Student: The target is a SpoU-type tRNA/rRNA methyltransferase domain protein from Microbulbifer.

Target sequence: MNIFPLCYLAVDFRTPSNVGALFRLADALGIEKIYLTGTSITPPNPKLKRLSRSTEQSVPFAYWESPIAMAAELREQGYRLICLEVGTDSIELDALEISPSEKACLILGSEREGVATELLEMADEVVHIPMRGINASMNVVTACAIASYAITRQQKDA

Starting binder: NVRYAIKSHERNLDDPEYLKELKEAVEDYIKNAKKMAKHQDTEQDRKQLKEDYEIVKALLKKIEKRLA

Co-folded model of the target and the binder:
């Protein structure tokens, strides 16, 4: 299975269900690594393990206390920083262009606090998924799945 | 973060079913940590992983004593 040069930077993922779903998603899509930051829970955790279907054993991960420091490190390593967030300056996901050789990091905020302003200002892009219904919000891991598919389609060699 | 998880787990060490589930998660973490060492890109990440590994190994010993 191809591993794509896409990683996740999760900020303050406090619930085992979201962290478990994130690992399960990353395993399914061939995502390179998960960075759990701030107040995020981490393995070892029995509930996380159960909810991830044990995929925490297959997907590389690391923990950093500061999401800002982690983002800066990833930028230094050549990752393009993409925040998945709704805002006046965000572009539609469809407009995001990634060359096949580019490395990318999706920055994901908690559902309650979103992504902090300082981190948004660091990002190379802020993208959103256009909503067509009456509900303006989407679960962060569901949104991550849509964005991941859009990015990895572009990272494939055609 | 592992230190916080340890404190939480220690409060539940009197529940045999919880200990059994925790043991599985801890064993899988330990097994995976050796593989993960190859995927750490910075000295900070490698140092953190080594420290967390020792803490989790100590937790496993506590669990095994409680289940014995």
């Amino acid at each position: 299975m191809n591993i794509f040069p896409l990683c996740y930077l999760a900020v303050d993922f406090r619930t085992p269900s979201n962290v478990g779903a994130l690992f399960r998603l990353a395993d399914a899509l061939g995502i390179e690594k998960i960075y759990l930051t701030g107040t995020s829970i981490t393995p070892p955790n029995p509930k996380l393990k159960r909810l991830s279907r044990s995929t925490e054993q297959s997907v590389p991960f690391a923990y950093w206390e500061s999401p800002i420091a982690m983002a800066a490190e990833l930028r230094e390593q050549g990752y393009r920083l993409i925040c998945l967030e709704v805002g006046t300056d965000s572009i539609e996901l469809d407009a995001l262009e990634i060359s096949p050789s580019e490395k990318a990091c999706l920055i994901l905020g908690s559902e309650r606090e979103g992504v902090a302003t300082e981190l948004l200002e660091m990002a190379d892009e802020v993208v959103h998924i256009p909503m067509r219904g009456i509900n303006a919000s989407m679960n962060v891991v569901t949104a991550c799945a849509i964005a991941s598919y859009a990015i990895t389609r572009q990272q494939k060699d055609a | 973060n592992v230190r916080y998880a340890i404190k939480s787990h220690e409060r539940n060490l009197d529940d045999p079913e919880y200990l059994k589930e925790l043991k599985e998660a801890v064993e899988d973490y330990i097994k995976n940590a050796k593989k993960m060492a190859k995927h750490q890109d910075t000295e900070q990440d490698r140092k953190q992983l080594k420290e967390d590994y020792e803490i989790v190994k100590a937790l496993l010993k506590k669990i095994e004593k409680r289940l014995a």

Tutor: All structures and binding effects here are computed estimates that still await experimental testing.

Student: Does the binder mutant Y29M+D45G improve on the starting design?

Tutor: No, it is a large predicted regression. Binder Y29 rests against target P43, P44 and F61, while binder D45 hydrogen-bonds to target W64. With both replaced, no reliable pose emerges, and either swap could be responsible. The starting design remains our reference.

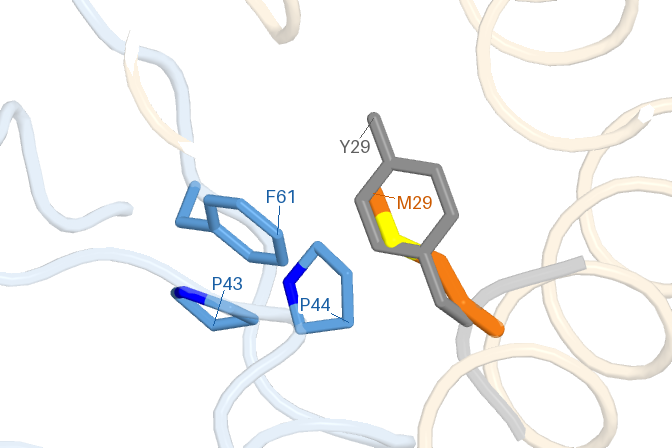
Y29M near target P43, P44 and F61, with the old side chain gray, the new one orange and target residues blue. Throughout, dashed lines are the polar contacts of just the one model drawn; a bond that most other predictions lack is treated as absent in the text.

Student: D45E would impair recognition of the target. True?

Tutor: Not true; predicted recognition improves. On the binder's third helix, E45 keeps the hydrogen bond to target W64, adds a salt bridge to K33, and lies against A62 and W64. The extra methylene probably lets the same negative charge reach further. This mutant becomes the reference.

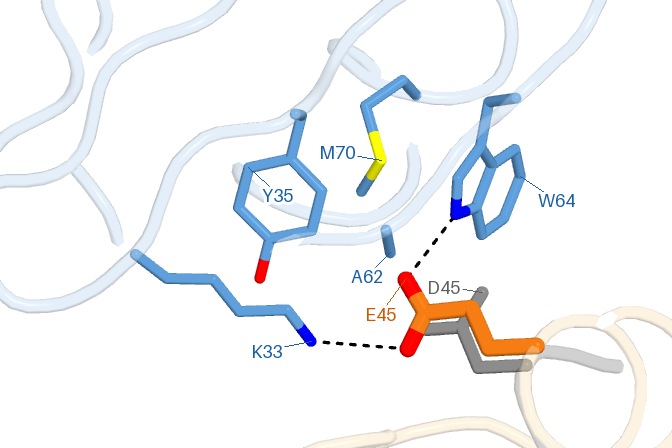
D45E among target K33, Y35, A62, W64 and M70.

Student: Tell me what Y29F+E45R does to affinity.

Tutor: It lowers predicted affinity sharply. Binder F29 still covers target P43 and P44 and touches F61. R45 pairs with target E73, but gives up the K33 salt bridge and W64 hydrogen bond, and binder D41 also loses K33. Reversing the charge beside that lysine is a plausible cause, though the missing tyrosine hydroxyl may matter too.

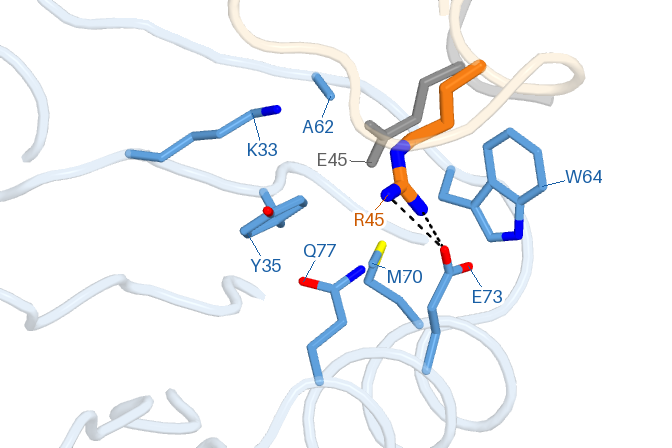
E45R with target K33, W64, M70 and E73.

Student: Can you say whether L22V+E45H improves affinity?

Tutor: No, modelled affinity drops a long way. Binder V22 touches target P46, as the leucine does. H45 sits against target W64 and M70 without the glutamate's salt bridge or hydrogen bond. I suspect position 45, but the paired swaps leave that unproven.

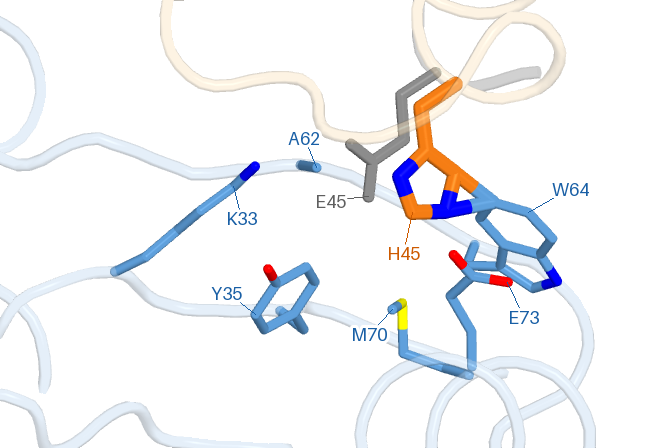
E45H beside target K33, W64 and M70.

Student: Pick the word for A25N+E45T binding: stronger or weaker?

Tutor: Weaker, by a wide predicted margin, with no dependable pose. In the reference, binder A25 lies against target P46, where asparagine may be too large or polar. Threonine at 45 is short and uncharged, so it cannot replace the salt bridge to target K33. Either could contribute.

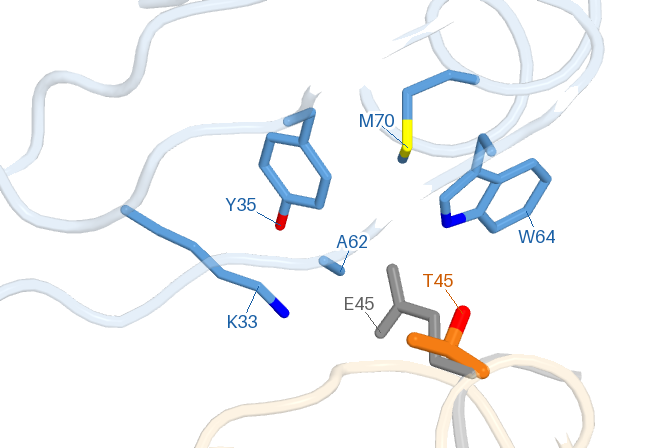
E45T overlaid on the reference pose near target K33, A62 and W64.

Student: Is Y29H+H39Y an improvement?

Tutor: No, it is a major computed setback, and the binder docks differently. H29 lies against target L25 and A145, away from the tyrosine's prolines. Binder H39 has a backbone hydrogen bond to target K33 and touches P60, whereas Y39 finds no lasting partner. The new pose can't be pinned on either swap alone.

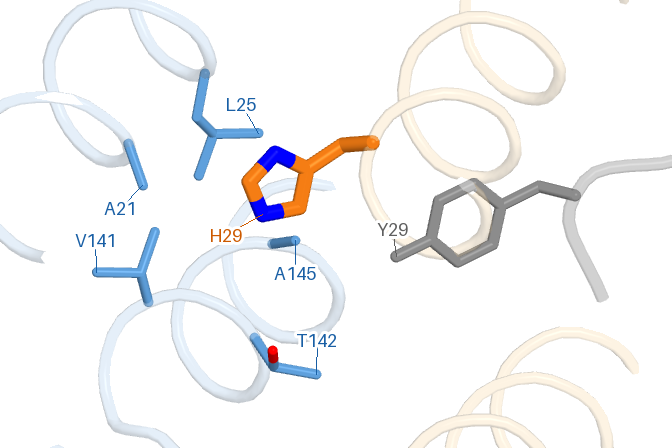
Y29H near target L25 and A145, with the earlier binder overlaid on the mutant's pose.

Student: E21I would impair recognition. True?

Tutor: True, predicted recognition is badly impaired. E21, on the binder's second helix, forms a salt bridge with target R50, and the isoleucine mutant has no convincing pose. A branched, greasy side chain probably suits this charged spot poorly.

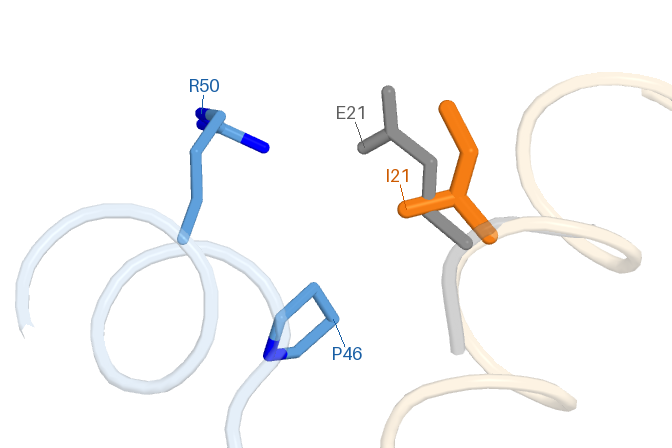
E21I overlaid on the reference pose beside target P46 and R50.

Student: What does E24Q+Y29K do to affinity?

Tutor: It lowers it greatly in the prediction, and no trustworthy pose remains. Binder E24 only grazes target K49, while Y29 covers target P43 and P44. Trading that ring for a flexible, charged lysine looks the likelier culprit, although the swaps aren't separated.

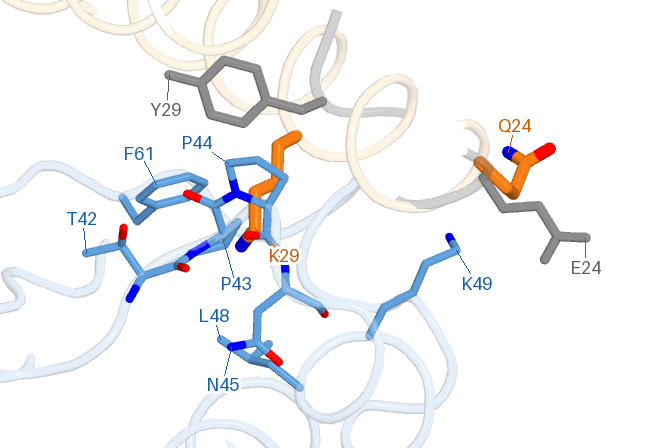
Y29K and E24Q overlaid on the reference pose near target P43, P44 and K49.

Student: Does L22I raise affinity?

Tutor: No, predicted affinity holds steady. Both side chains touch target P46, so this spot seems to accept either shape of hydrocarbon. Binder N32 gains a hydrogen bond to the backbone of target E56 without evident benefit. The reference keeps L22.

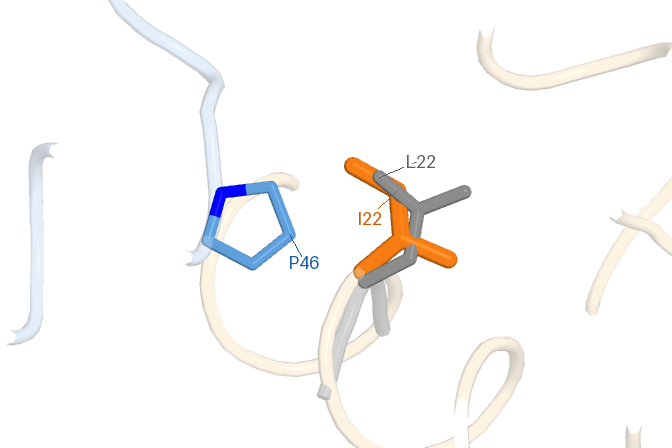
L22I against target P46.

Student: Stronger or weaker for V26A+L49F?

Tutor: Stronger, by prediction. Binder V26 presses on target P44, whereas alanine only brushes it, and neighbouring A25 now meets that proline. Position 49, on the binder's third helix, has no persistent target contact before or after. Elsewhere, binder Q48 gains target Y63 and binder N32 hydrogen-bonds to target Q57, though the binder's E21 loses its salt bridge. The helices may settle differently, but neither swap can take sole credit. Both enter the reference.

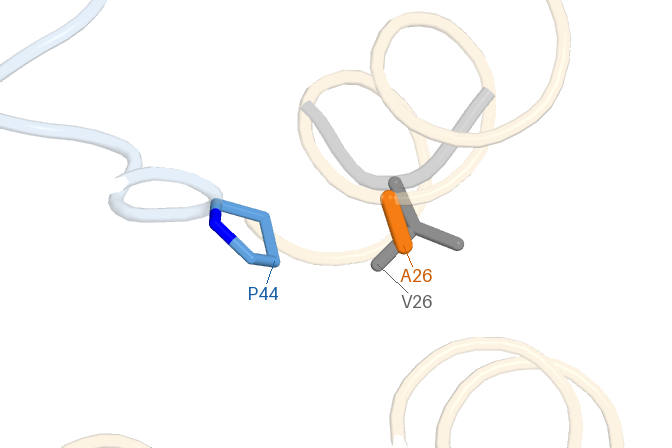
V26A beside target P44.

Student: Does D28E+M36E represent an improvement?

Tutor: No, predicted binding is much worse. Binder E28 retains the aspartate's salt bridge to target K49 and hydrogen bond to Q57. E36 still touches target F61 and adds a hydrogen bond to its backbone, while binder N32 loses its bond to target Q57. Placing a charge where methionine meets an aromatic ring may be costly, but the contacts don't settle the cause.

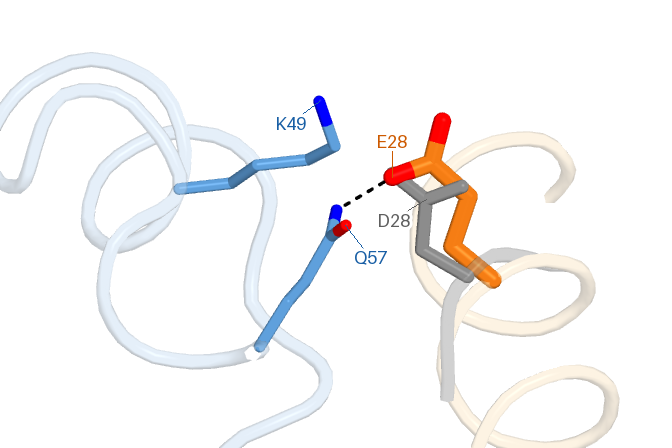
D28E with target K49 and Q57.

Student: A26W would impair recognition. True?

Tutor: True, modelled recognition declines. Tryptophan makes fuller contact with target P44 than alanine does, but binder A25 shifts from that proline to P46, and binder N32 loses its hydrogen bond to target Q57. The bulk probably nudges the helix out of place.

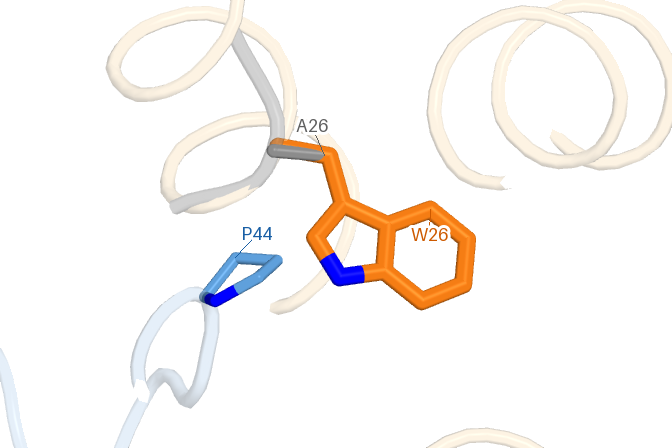
A26W next to target P44.

Student: Tell me the effect of Y29R on affinity.

Tutor: It lowers predicted affinity steeply, leaving no credible pose. This swap comes alone, so it shows that position 29 matters in its own right. Aromatic faces stack well on proline rings, and a charged arginine is probably a poor substitute over target P43 and P44.

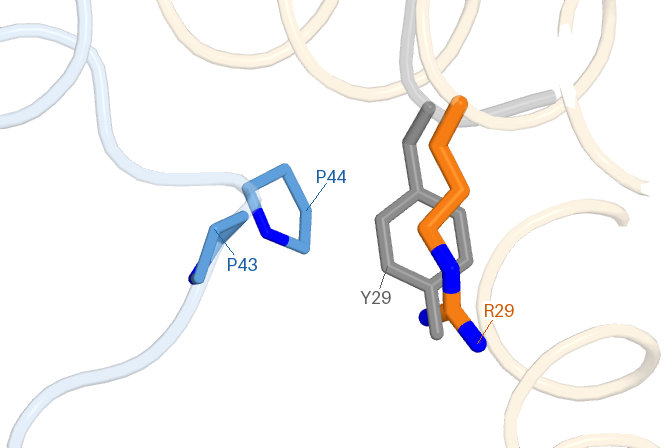
Y29R overlaid on the reference pose at target P43 and P44.

Student: Will H39Q improve affinity?

Tutor: No, computed affinity is about level. Glutamine preserves both the contact with target P60 and the hydrogen bond to K33. That bond uses the binder's backbone, which may explain the tolerance. The binder's E21 regains target R50 with no clear gain, and the reference keeps H39.

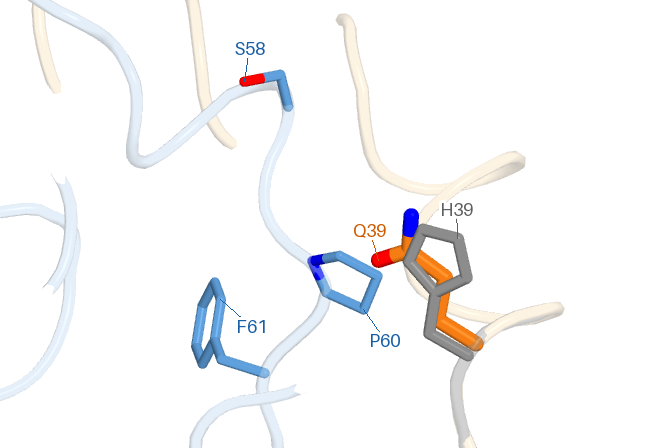
H39Q near target S58, P60 and F61.

Student: Which word fits A25Q, stronger or weaker?

Tutor: Weaker, and the predicted drop is large. Binder A25 touches target P44, while glutamine also reaches N45 and K49 and hydrogen-bonds to E56. The added contacts evidently don't pay off, perhaps because this close approach has little room for a longer, polar side chain.

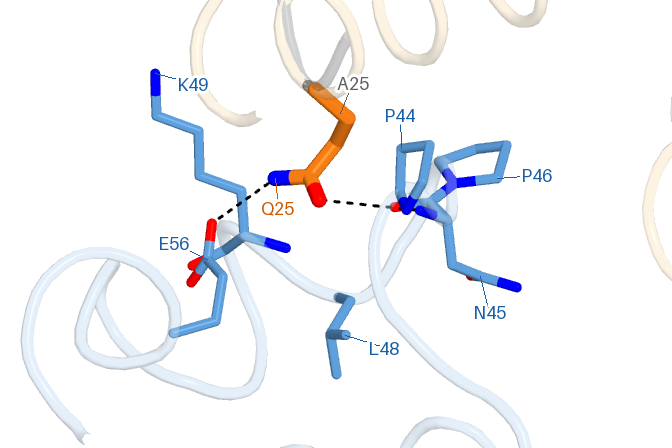
A25Q among target P44, N45, K49 and E56.

Student: Is E45Y an improvement?

Tutor: No, it is a severe predicted regression. Tyrosine lies against target W64 and M70 but forfeits the K33 salt bridge and W64 hydrogen bond. Binder D28 and K35 also lose their hydrogen bonds to target Q57. This lone swap suggests that packing can't replace the carboxylate, in keeping with the earlier paired swaps at 45.

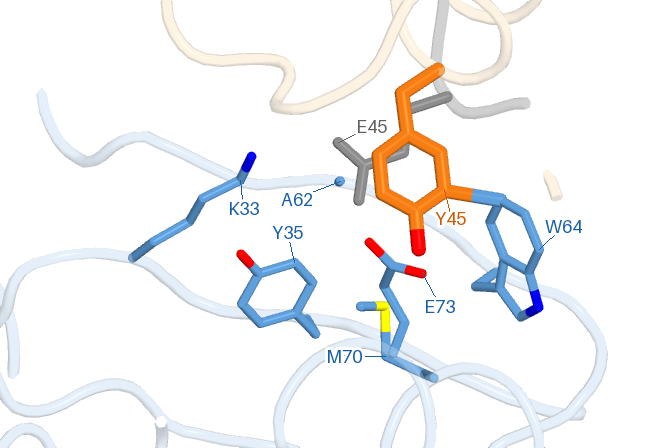
E45Y with target K33, W64 and M70.

Student: H9Y would impair recognition. True?

Tutor: Not true; recognition is predicted to improve. H9, on the binder's first helix, touches target N45, yet tyrosine holds no steady target contact. The gains are elsewhere: the backbone of binder V2 hydrogen-bonds to target T42, binder A5 meets target P44, and binder E21 pairs with target R50 again. The effect seems indirect, perhaps through a better seated first helix. This is the new reference.

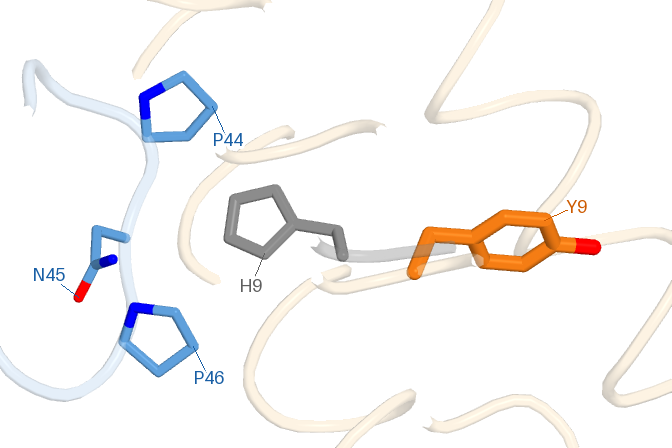
H9Y near target P44, N45 and P46.

Student: What does N32F do to affinity?

Tutor: It leaves predicted affinity essentially unchanged. Phenylalanine stays against target Q57 but cannot make the asparagine's hydrogen bond. Several other hydrogen bonds go too, including that from binder E45 to target W64, while binder M36 gains target P60. Packing may offset the losses. The reference keeps N32.

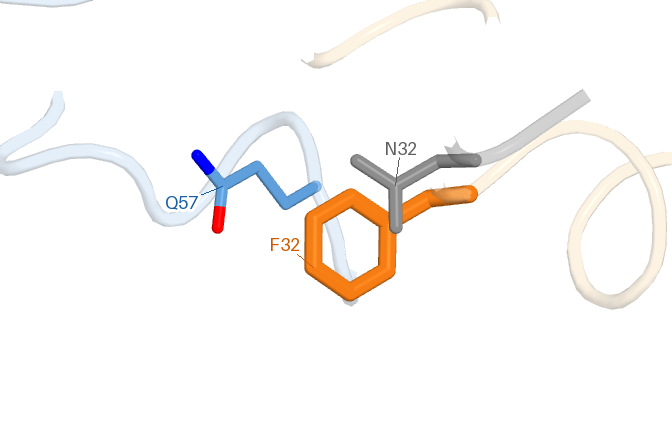
N32F against target Q57.

Student: Can you tell me whether Y18E improves affinity?

Tutor: No, expected affinity is about the same. Binder Y18 touches target P46, while glutamate has no stable partner. Binder A25 picks up that proline, which may compensate. The reference keeps Y18.

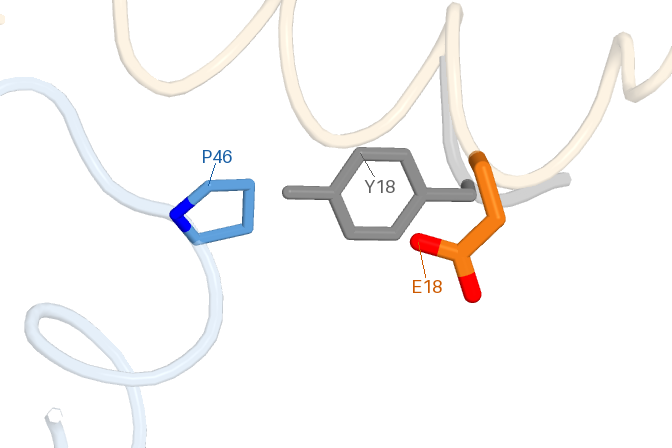
Y18E beside target P46.

Student: Which design is best overall?

Tutor: The one carrying H9Y+V26A+D45E+L49F. It has a confidently modelled interface and is predicted to bind far better than the start.

Final binder: NVRYAIKSYERNLDDPEYLKELKEAAEDYIKNAKKMAKHQDTEQERKQFKEDYEIVKALLKKIEKRLA

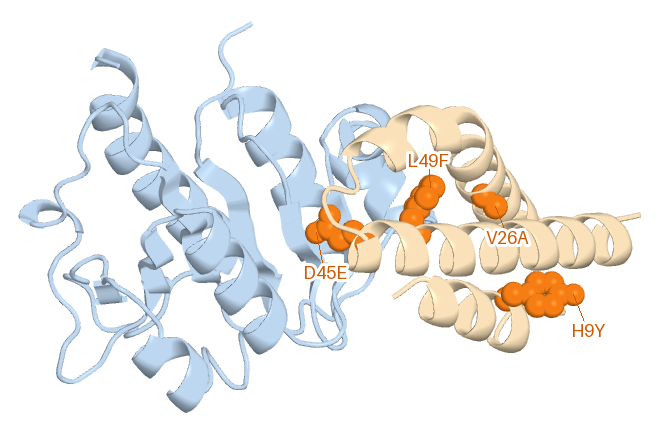
The final complex, with the target pale blue, the binder pale orange and side chains that differ from the start as orange spheres.

Student: So what does this target want from a binder?

Tutor: The predictions favor covering the target's P43, P44 and P46 with a closely fitted helix. That means tyrosine at binder position 29, small residues at 25 and 26, and leucine or isoleucine at 22. Around that patch they favor acidic side chains, above all binder E45, facing target K33 and W64, and E21, near target R50, although that salt bridge comes and goes. Binder D28 by target K49 and M36 on target F61 are worth keeping, though they are only changed together.

Binder Y9 appears to help indirectly, F49 comes with a gain it shares with A26, and positions 18, 32 and 39 each tolerate a substitution. The predictions argue against a positive charge at 29, bulk at 25 or 26, isoleucine at 21 and giving up the carboxylate at 45, even when the replacement touches more of the target.